Mutating a minibinder against a helix-turn-helix regulator

The target is a helix-turn-helix transcriptional regulator from Bacillota, or possibly one domain of it.

Target sequence: MNTKIKEIKMYLKRLRDLREDMDLKQSEIAKILNIQQTVYSRYERGFQNIPLEHLIKLANMYNVSLDYIFGRTNNKKINQ

The starting binder is a helical miniprotein of 75 residues: MTKEERKARLEAIKEEALAELRELAKKNPGPLAGAAIFWGYLVFEQAIILEPGDPEVDKENDEAIEQAKKAIESQ

This is the structural model for those sequences.
């Protein structure tokens, strides 16, 4: 139970960290994804699962792998 | 349906869906397969652990499986 909750919290934390490292607001990410800011806020807070296609788009934008976002690696580079 | 019956049903659906995704990944190898399967696993685990107790969970799980299949097939 705690391990599974930790996995979920890890990927949400990495999404937030990636956004903040680029000085982007949630509203700016929402615009990139063509969704409302309140929807993106729900994703980052864990109240709604982010669609996989949105995660793929964000991984490409942040230039990281999905495995990095999910905490399955600490290596940010897509081609690594 | 009792809480235990709902959890058991979700666990069974999760295992069947993950097995299906793994078979699809064998037929469609590529860089997204592992991540797509893991994302599907997280969606199901959240539903099982948090026990939201409403039919929206079933719809969200079904949509997650379709998204994972799409990613595996189109990589």
């Amino acid at each position: 139970m705690n391990t599974k909750i930790k996995e979920i919290k890890m990927y949400l934390k990495r999404l937030r960290d990636l956004r903040e490292d680029m000085d982007l607001k949630q509203s700016e990410i929402a615009k990139i994804l063509n969704i409302q800011q309140t929807v993106y806020s729900r994703y980052e807070r864990g109240f709604q699962n982010i669609p996989l296609e949105h995660l793929i788009k964000l991984a490409n934008m942040y230039n990281v792998s999905l495995d990095y976002i999910f905490g399955r690696t600490n290596n940010k580079k897509i081609n690594q | 349906m009792t809480k235990e019956e709902r959890k058991a049903r979700l666990e069974a659906i999760k295992e069947e869906a993950l097995a299906e995704l793994r078979e699809l990944a064998k037929k469609n190898p590529g860089p997204l397969a592992g991540a797509a399967i893991f994302w599907g696993y997280l969606v199901f685990e959240q539903a099982i652990i948090l026990e939201p107790g409403d039919p929206e969970v079933d719809k969200e799980n079904d949509e997650a499986i379709e998204q994972a299949k799409k990613a595996i097939e189109s990589q």

The site on the target includes a helical stretch bearing Lys4, Ile5, Glu7, Ile8 and Tyr11, a loop running through Gly46, Asn49, Ile50 and Pro51, further helical surface around Leu52, Leu66 and Phe70, and the loop residue Arg72. The binder faces it mainly with helix 2. All structures and binding effects described here are computed predictions, with no laboratory measurement behind them. Each mutant is made from, and compared with, the best design so far, called the parent sequence.

If Glu45→Asp is introduced into the binder, binding is predicted to weaken. Glu45, on helix 2, lies against target Lys4 and forms a salt bridge with it. Aspartate keeps the charge but is one methylene shorter, so in this background it may reach the lysine less easily. The mutant cannot be placed reliably on the target, which leaves that explanation uncertain. The parent sequence stays.

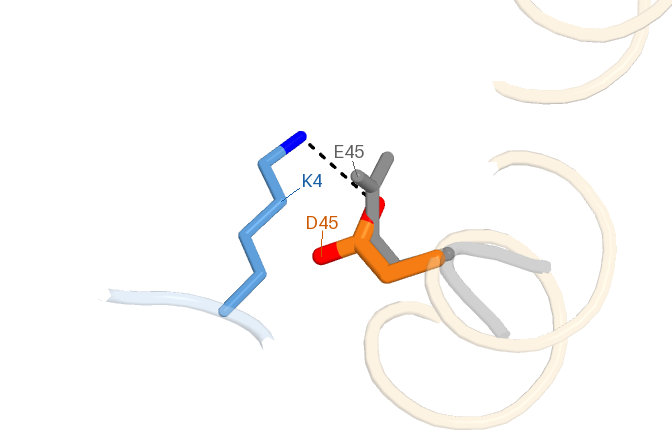
Binder Glu45→Asp beside target Lys4, with the old side chain in gray, the new one in orange and the target in blue. Here and below, any dashes link polar atoms that lie close in one sampled model; some don't hold up in repeat predictions, and the text doesn't count them.

For this binder, Gln67→Tyr is predicted to hinder binding. Gln67, on helix 3, rests on target Pro51 and hydrogen bonds to the backbone of target Leu52. Tyrosine instead lies against target Leu52 and Glu53 without that bond. Binder Gln46 and Glu60 gain hydrogen bonds elsewhere, but the ring seems a poor exchange for an amide that satisfies a polar backbone group. Gln67 is kept.

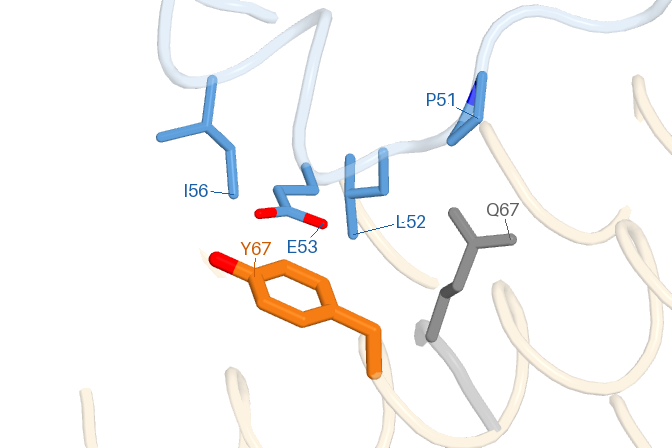
Binder Gln67→Tyr with target Pro51, Leu52, Glu53 and Ile56.

Trp39→Ile, Tyr41→His and Ala68→Met together on the target: a large predicted impairment. Binder Trp39, on helix 2, hydrogen bonds to the backbone of target Ile50 and nestles against Pro51, Leu52 and Phe70, while binder Tyr41 and Ala68 only graze the surface. Isoleucine has neither the broad indole ring nor its NH donor, making it the likeliest cause. However, no dependable complex emerges, and the three effects cannot be separated. None is carried forward.

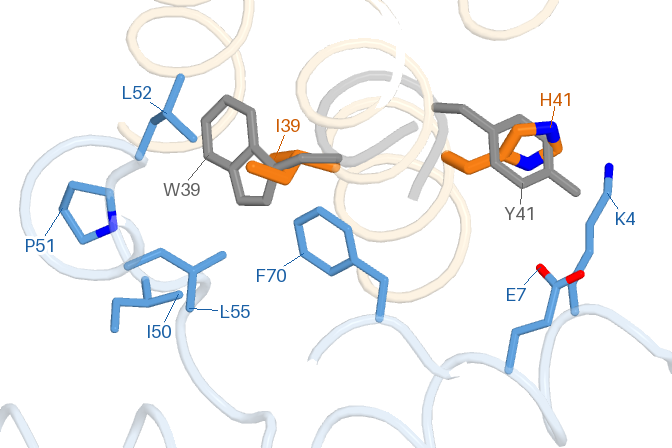
Binder Trp39→Ile and Tyr41→His among target Lys4, Glu7, Ile50, Pro51, Leu52 and Phe70.

So, the mutant with Phe38→Gln, Glu60→Asp and Ala68→Leu versus the parent sequence: it is predicted to bind far more weakly. Binder Phe38, on helix 2, lies against target Phe70 and Arg72, whereas Glu60 and Ala68 on helix 3 hardly reach the target. A flexible amide plausibly covers that patch less well than a flat ring, though the mutant has no trustworthy bound structure in which to check this. It is set aside.

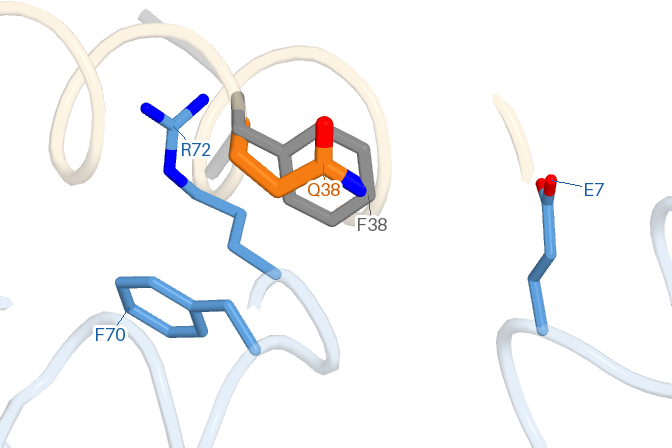
Binder Phe38→Gln with target Glu7, Phe70 and Arg72.

Status of Ala68→Val: predicted affinity greatly improved over the parent sequence. Both residues, on binder helix 3, only brush target Leu52, so the contacts do not explain the gain. One possibility is that valine's compact, branched side chain fills a small space and steadies the helix beside the interface. Val68 becomes part of the parent sequence.

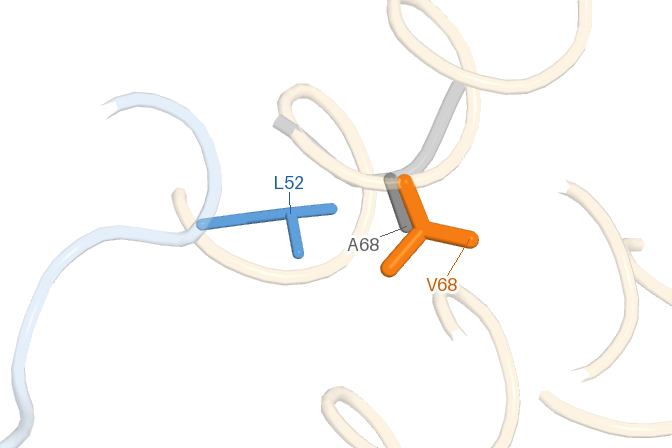
Binder Ala68→Val beside target Leu52.

If Gly34→Asp, Phe38→His and Gln46→Ala are introduced into helix 2, binding is expected to stay about the same. Binder position 34 hydrogen bonds to target Arg72 through its backbone, and aspartate preserves this. Histidine, another flat ring, takes over the contact with target Phe70 and Arg72. Alanine gives up Gln46's packing on target Ile8 and its hydrogen bond to target Asn49, while binder Leu42 gains contact with target Glu7 and Phe70. Losses and gains may cancel, and the parent sequence is unchanged.

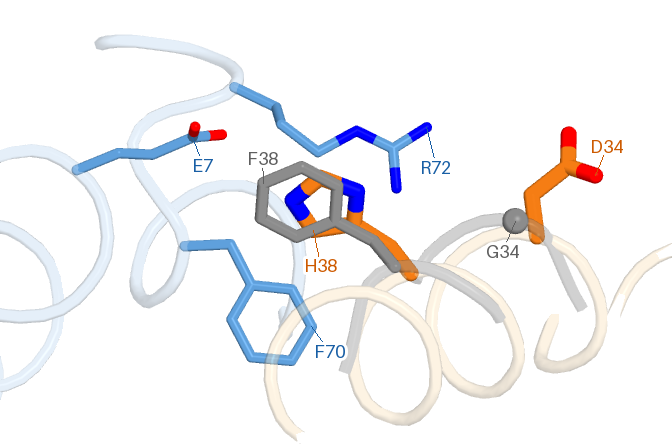
Binder Phe38→His and Gly34→Asp with target Glu7, Phe70 and Arg72.

For this binder, combining Tyr41→Lys, Glu45→Asp and Ala71→Val is predicted to help binding. Where binder Tyr41 leans on target Lys4, the new lysine forms a salt bridge with target Glu7. Binder Asp45 still touches Lys4, although it sits near the like charge of Glu7. On helix 3, Val71 packs against target Leu52, which alanine scarcely reaches. Binder Glu11 also gains a salt bridge to target Lys4, and binder Gln46 moves its hydrogen bond from target Asn49 to the Gly46 backbone.

Better charge pairing and fuller hydrophobic contact could both contribute. Glu45→Asp is unfavorable alone in the starting design, so it may merely be tolerated here. All three mutations enter the parent sequence.

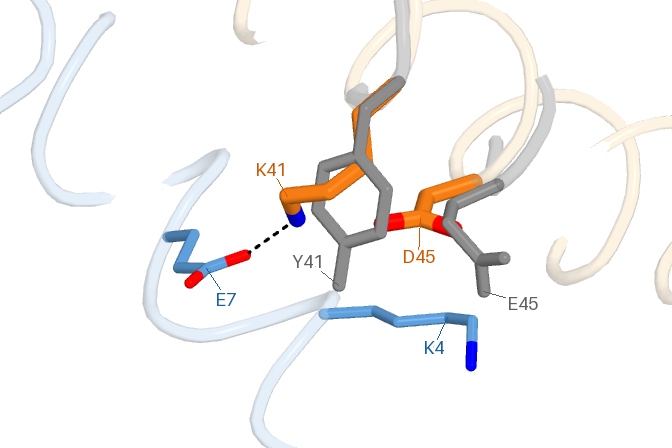
Binder Glu45→Asp and Tyr41→Lys with target Lys4 and Glu7.

Phe38→Tyr, Lys41→Asn and Val43→Thr on the target: a predicted impairment. Tyrosine keeps the ring contact with target Phe70 and Arg72. The short, neutral Asn41 loses the salt bridge to target Glu7, and Thr43 makes only glancing contact with target Asn49, where valine sits closely. The bridge from binder Glu11 to target Lys4 also disappears. Lost charge pairing is a reasonable but unisolated explanation, and the parent sequence stays.

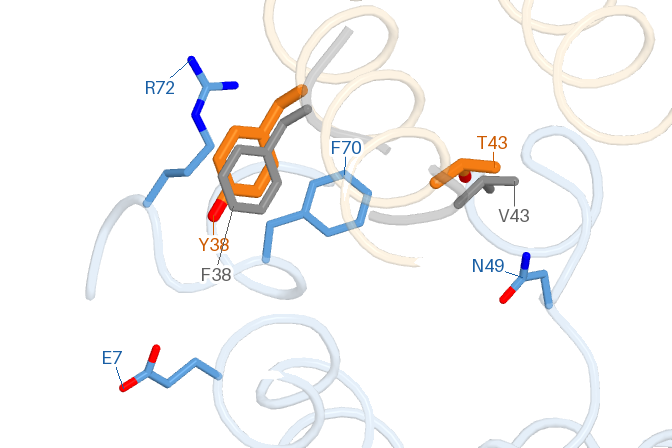
Binder Phe38→Tyr and Val43→Thr with target Glu7, Asn49, Phe70 and Arg72.

So, the Gln67→Leu mutant versus the parent sequence: its modelled binding is weaker. Leucine touches target Glu53, but its side chain cannot hydrogen bond to the Leu52 backbone. Binder Val71 also loses target Leu52, and binder Gly34 its bond to target Arg72. Tyrosine and leucine both forfeit Gln67's hydrogen bond and both fare worse, suggesting that it matters more than nonpolar surface here. Gln67 remains.

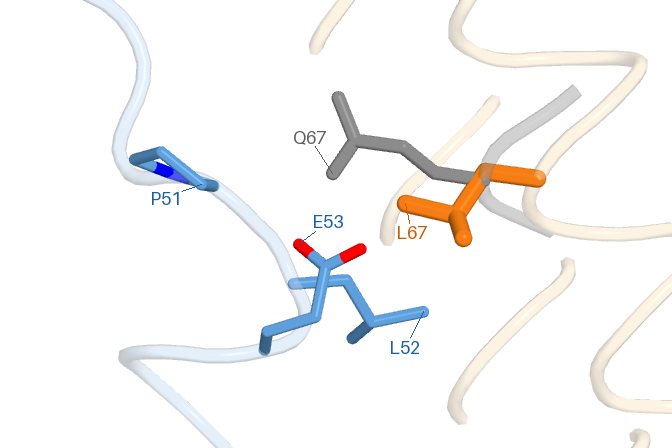
Binder Gln67→Leu with target Pro51, Leu52 and Glu53.

Status of Glu11→Lys, Lys14→Glu and Asp45→Tyr: predicted affinity sharply diminished versus the parent sequence. The charge swaps on helix 1 move the salt bridge with target Lys4 from binder position 11 to 14. Tyr45 spreads over target Asn2, Lys4, Ile5 and Ile8, yet binder Lys41, Leu42 and Gln46 lose their respective interactions with target Glu7, Phe70 and Gly46. The bulky ring may unseat helix 2, gaining contact at its neighbors' expense. The mutant is dropped.

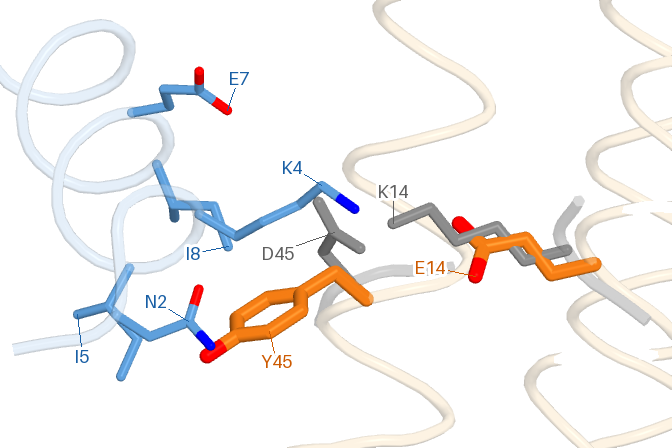
Binder Asp45→Tyr and Lys14→Glu with target Asn2, Lys4, Ile5, Glu7 and Ile8.

If Trp39→Ile, Ile49→Gln and Gln67→Val are introduced, binding is predicted to weaken greatly. In the parent sequence, Trp39 and Gln67 hydrogen bond to the target backbone at Ile50 and Leu52, and binder Ile49 covers target Lys4 and Ile5. The new side chains at 39 and 67 cannot make such bonds, which may help explain why no convincing binding arrangement is found. Nothing is adopted.

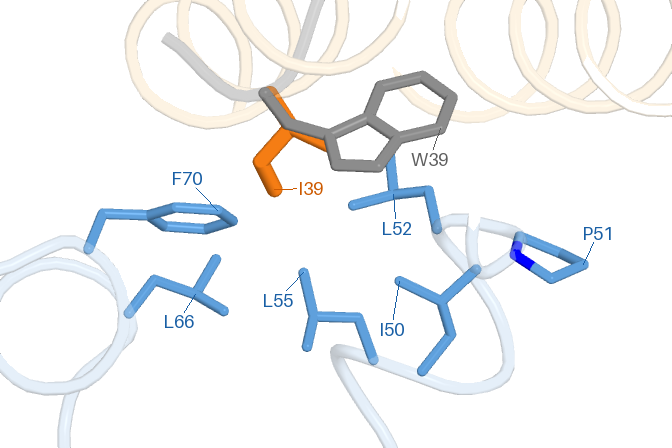
Binder Trp39→Ile with target Ile50, Pro51, Leu52, Leu55, Leu66 and Phe70.

For this binder, Ile49→Glu is predicted to be roughly binding-neutral. On helix 2, glutamate retains isoleucine's contact with target Lys4 and Ile5, adding a salt bridge to Lys4 and a hydrogen bond to target Asn2. Charged groups must shed water to pair up, and that cost may offset the new interactions. The parent sequence keeps Ile49.

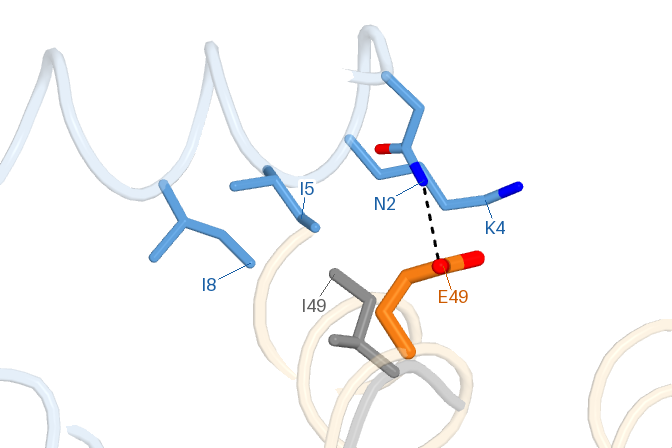
Binder Ile49→Glu with target Asn2, Lys4, Ile5 and Ile8.

Phe38→Asn on the target: a severe predicted impairment. Asparagine still touches target Phe70 and Arg72 and adds a hydrogen bond to target Asp67. Nearby, however, binder Gly34 loses its bond to Arg72 and binder Ala35 comes away from Phe70. This lone mutation shows that position 38 matters. Since the histidine-containing mutant holds level, the missing feature is probably a flat ring more than hydrophobicity alone. Phe38 stays.

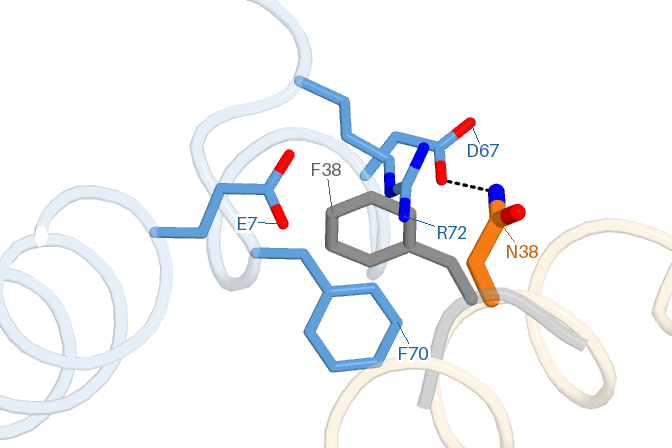
Binder Phe38→Asn with target Glu7, Asp67, Phe70 and Arg72.

So, the mutant with Gly34→Asp, Val43→Thr and Val68→Met versus the parent sequence: its computed binding is much weaker. Asp34 trades a backbone hydrogen bond for a salt bridge with target Arg72, Thr43 adds a hydrogen bond to target Asn49, and Met68 presses on target Leu52. Meanwhile binder Trp39 shifts from target Pro51 toward Tyr11, Asn49 and Ile50, and binder Ala35 leaves target Leu66. The local gains may come with a poorer overall fit, though no single mutation can be blamed. None is kept.

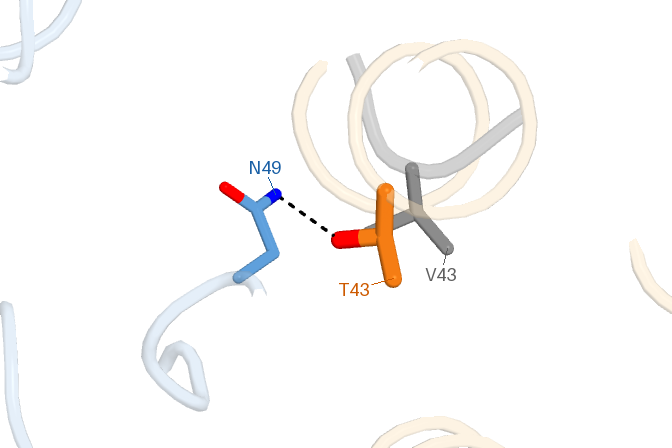
Binder Val43→Thr beside target Asn49.

Status of Glu11→Thr, Leu42→Ala and Val43→Ala: expected affinity far below that of the parent sequence. Threonine loses the salt bridge to target Lys4. In the middle of helix 2, the alanines give up Leu42's packing against target Tyr11 and Phe70 and most of Val43's contact with target Asn49. Their methyl groups probably leave the interface underfilled, and the parent sequence stands.

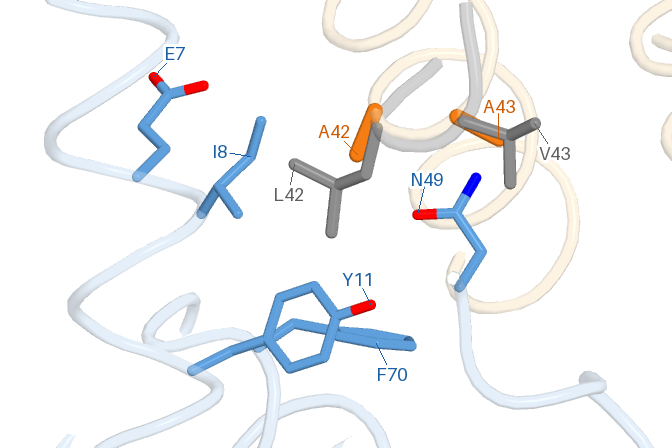
Binder Leu42→Ala and Val43→Ala with target Glu7, Ile8, Tyr11, Asn49 and Phe70.

If Lys14→Glu, Trp39→Ile and Gln46→Leu are introduced, predicted binding falls steeply. Glutamate could relieve the repulsion between binder Lys14 and target Lys4, but the other mutations remove side chains that hydrogen bond to the target backbone at Ile50 and Gly46. Like every mutant carrying Ile39, this one has no reliable placement on the target, which points toward the tryptophan without isolating it. The mutant is discarded.

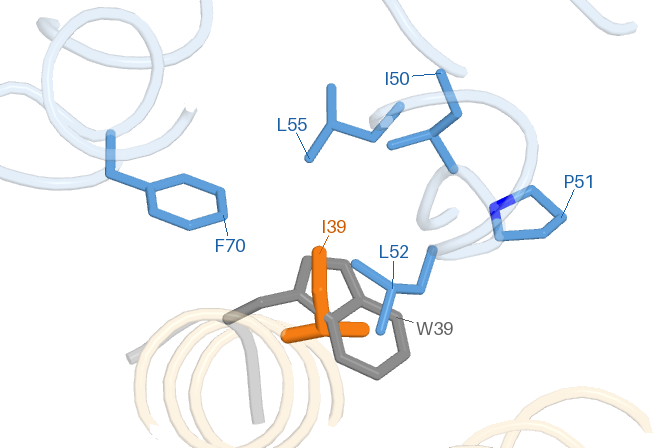
Binder Trp39→Ile with target Ile50, Pro51, Leu52, Leu55 and Phe70.

For this binder, Gly34→His, Ala35→Leu and Trp39→Phe together are predicted to hinder binding severely. His34 still hydrogen bonds to target Arg72, while Leu35 keeps target Phe70 but exchanges Leu66 for the charged Asp67. Phe39 stays in the hydrophobic patch, yet loses target Pro51 and the bond to the Ile50 backbone. An aromatic ring alone may be insufficient there, although added bulk at 34 and 35 could also be responsible. The parent sequence is retained.

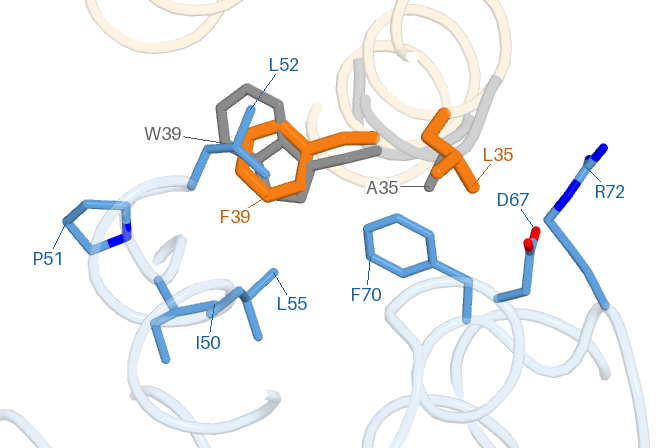
Binder Trp39→Phe and Ala35→Leu with target Ile50, Pro51, Leu52, Leu55, Asp67 and Phe70.

The best design overall carries Tyr41→Lys, Glu45→Asp, Ala68→Val and Ala71→Val. Its interface is modelled with confidence, and it is predicted to bind far better than the starting design.

Final sequence: MTKEERKARLEAIKEEALAELRELAKKNPGPLAGAAIFWGKLVFDQAIILEPGDPEVDKENDEAIEQVKKVIESQ

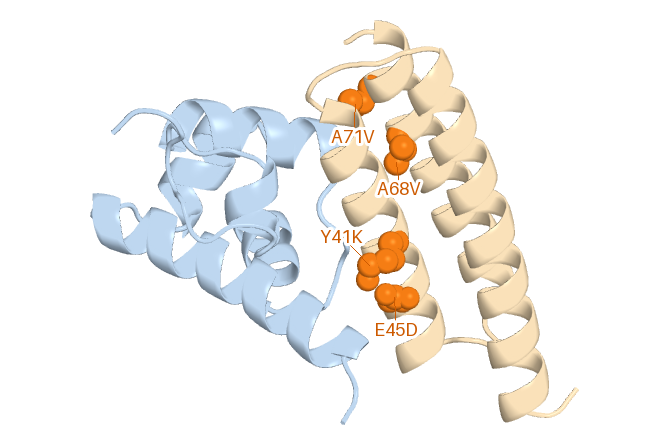
The whole final complex, with the target in pale blue, the binder in pale orange and the side chains that differ from the start as orange spheres.

Against this target, the predictions favor a hydrophobic center on binder helix 2. Tryptophan suits position 39, where it covers target Pro51, Leu52, Leu55 and Phe70 while bonding to the Ile50 backbone. Position 38 appears to need a flat ring against target Phe70 and Arg72, with phenylalanine retained and histidine tolerated in one combination. Binder Ala35, Leu42 and Val43 complete this surface. On helix 3, the predictions favor glutamine at 67 for its bond to the target Leu52 backbone, and valine at 68, the only gain traced to a single mutation.

At the edges, the favored design sets Val71 against target Leu52, Lys41 against target Glu7 and Glu11 against target Lys4, though the evidence comes from combined mutations. Binder position 49 accepts either isoleucine or glutamate. The predictions disfavor an amide at 38 and tyrosine or leucine at 67. They also disfavor combinations that replace Trp39, trim 42 and 43 to alanine, or put larger side chains at 45 or 68. Extra contacts appear to offer little when they disturb the packing and backbone hydrogen bonds already in place.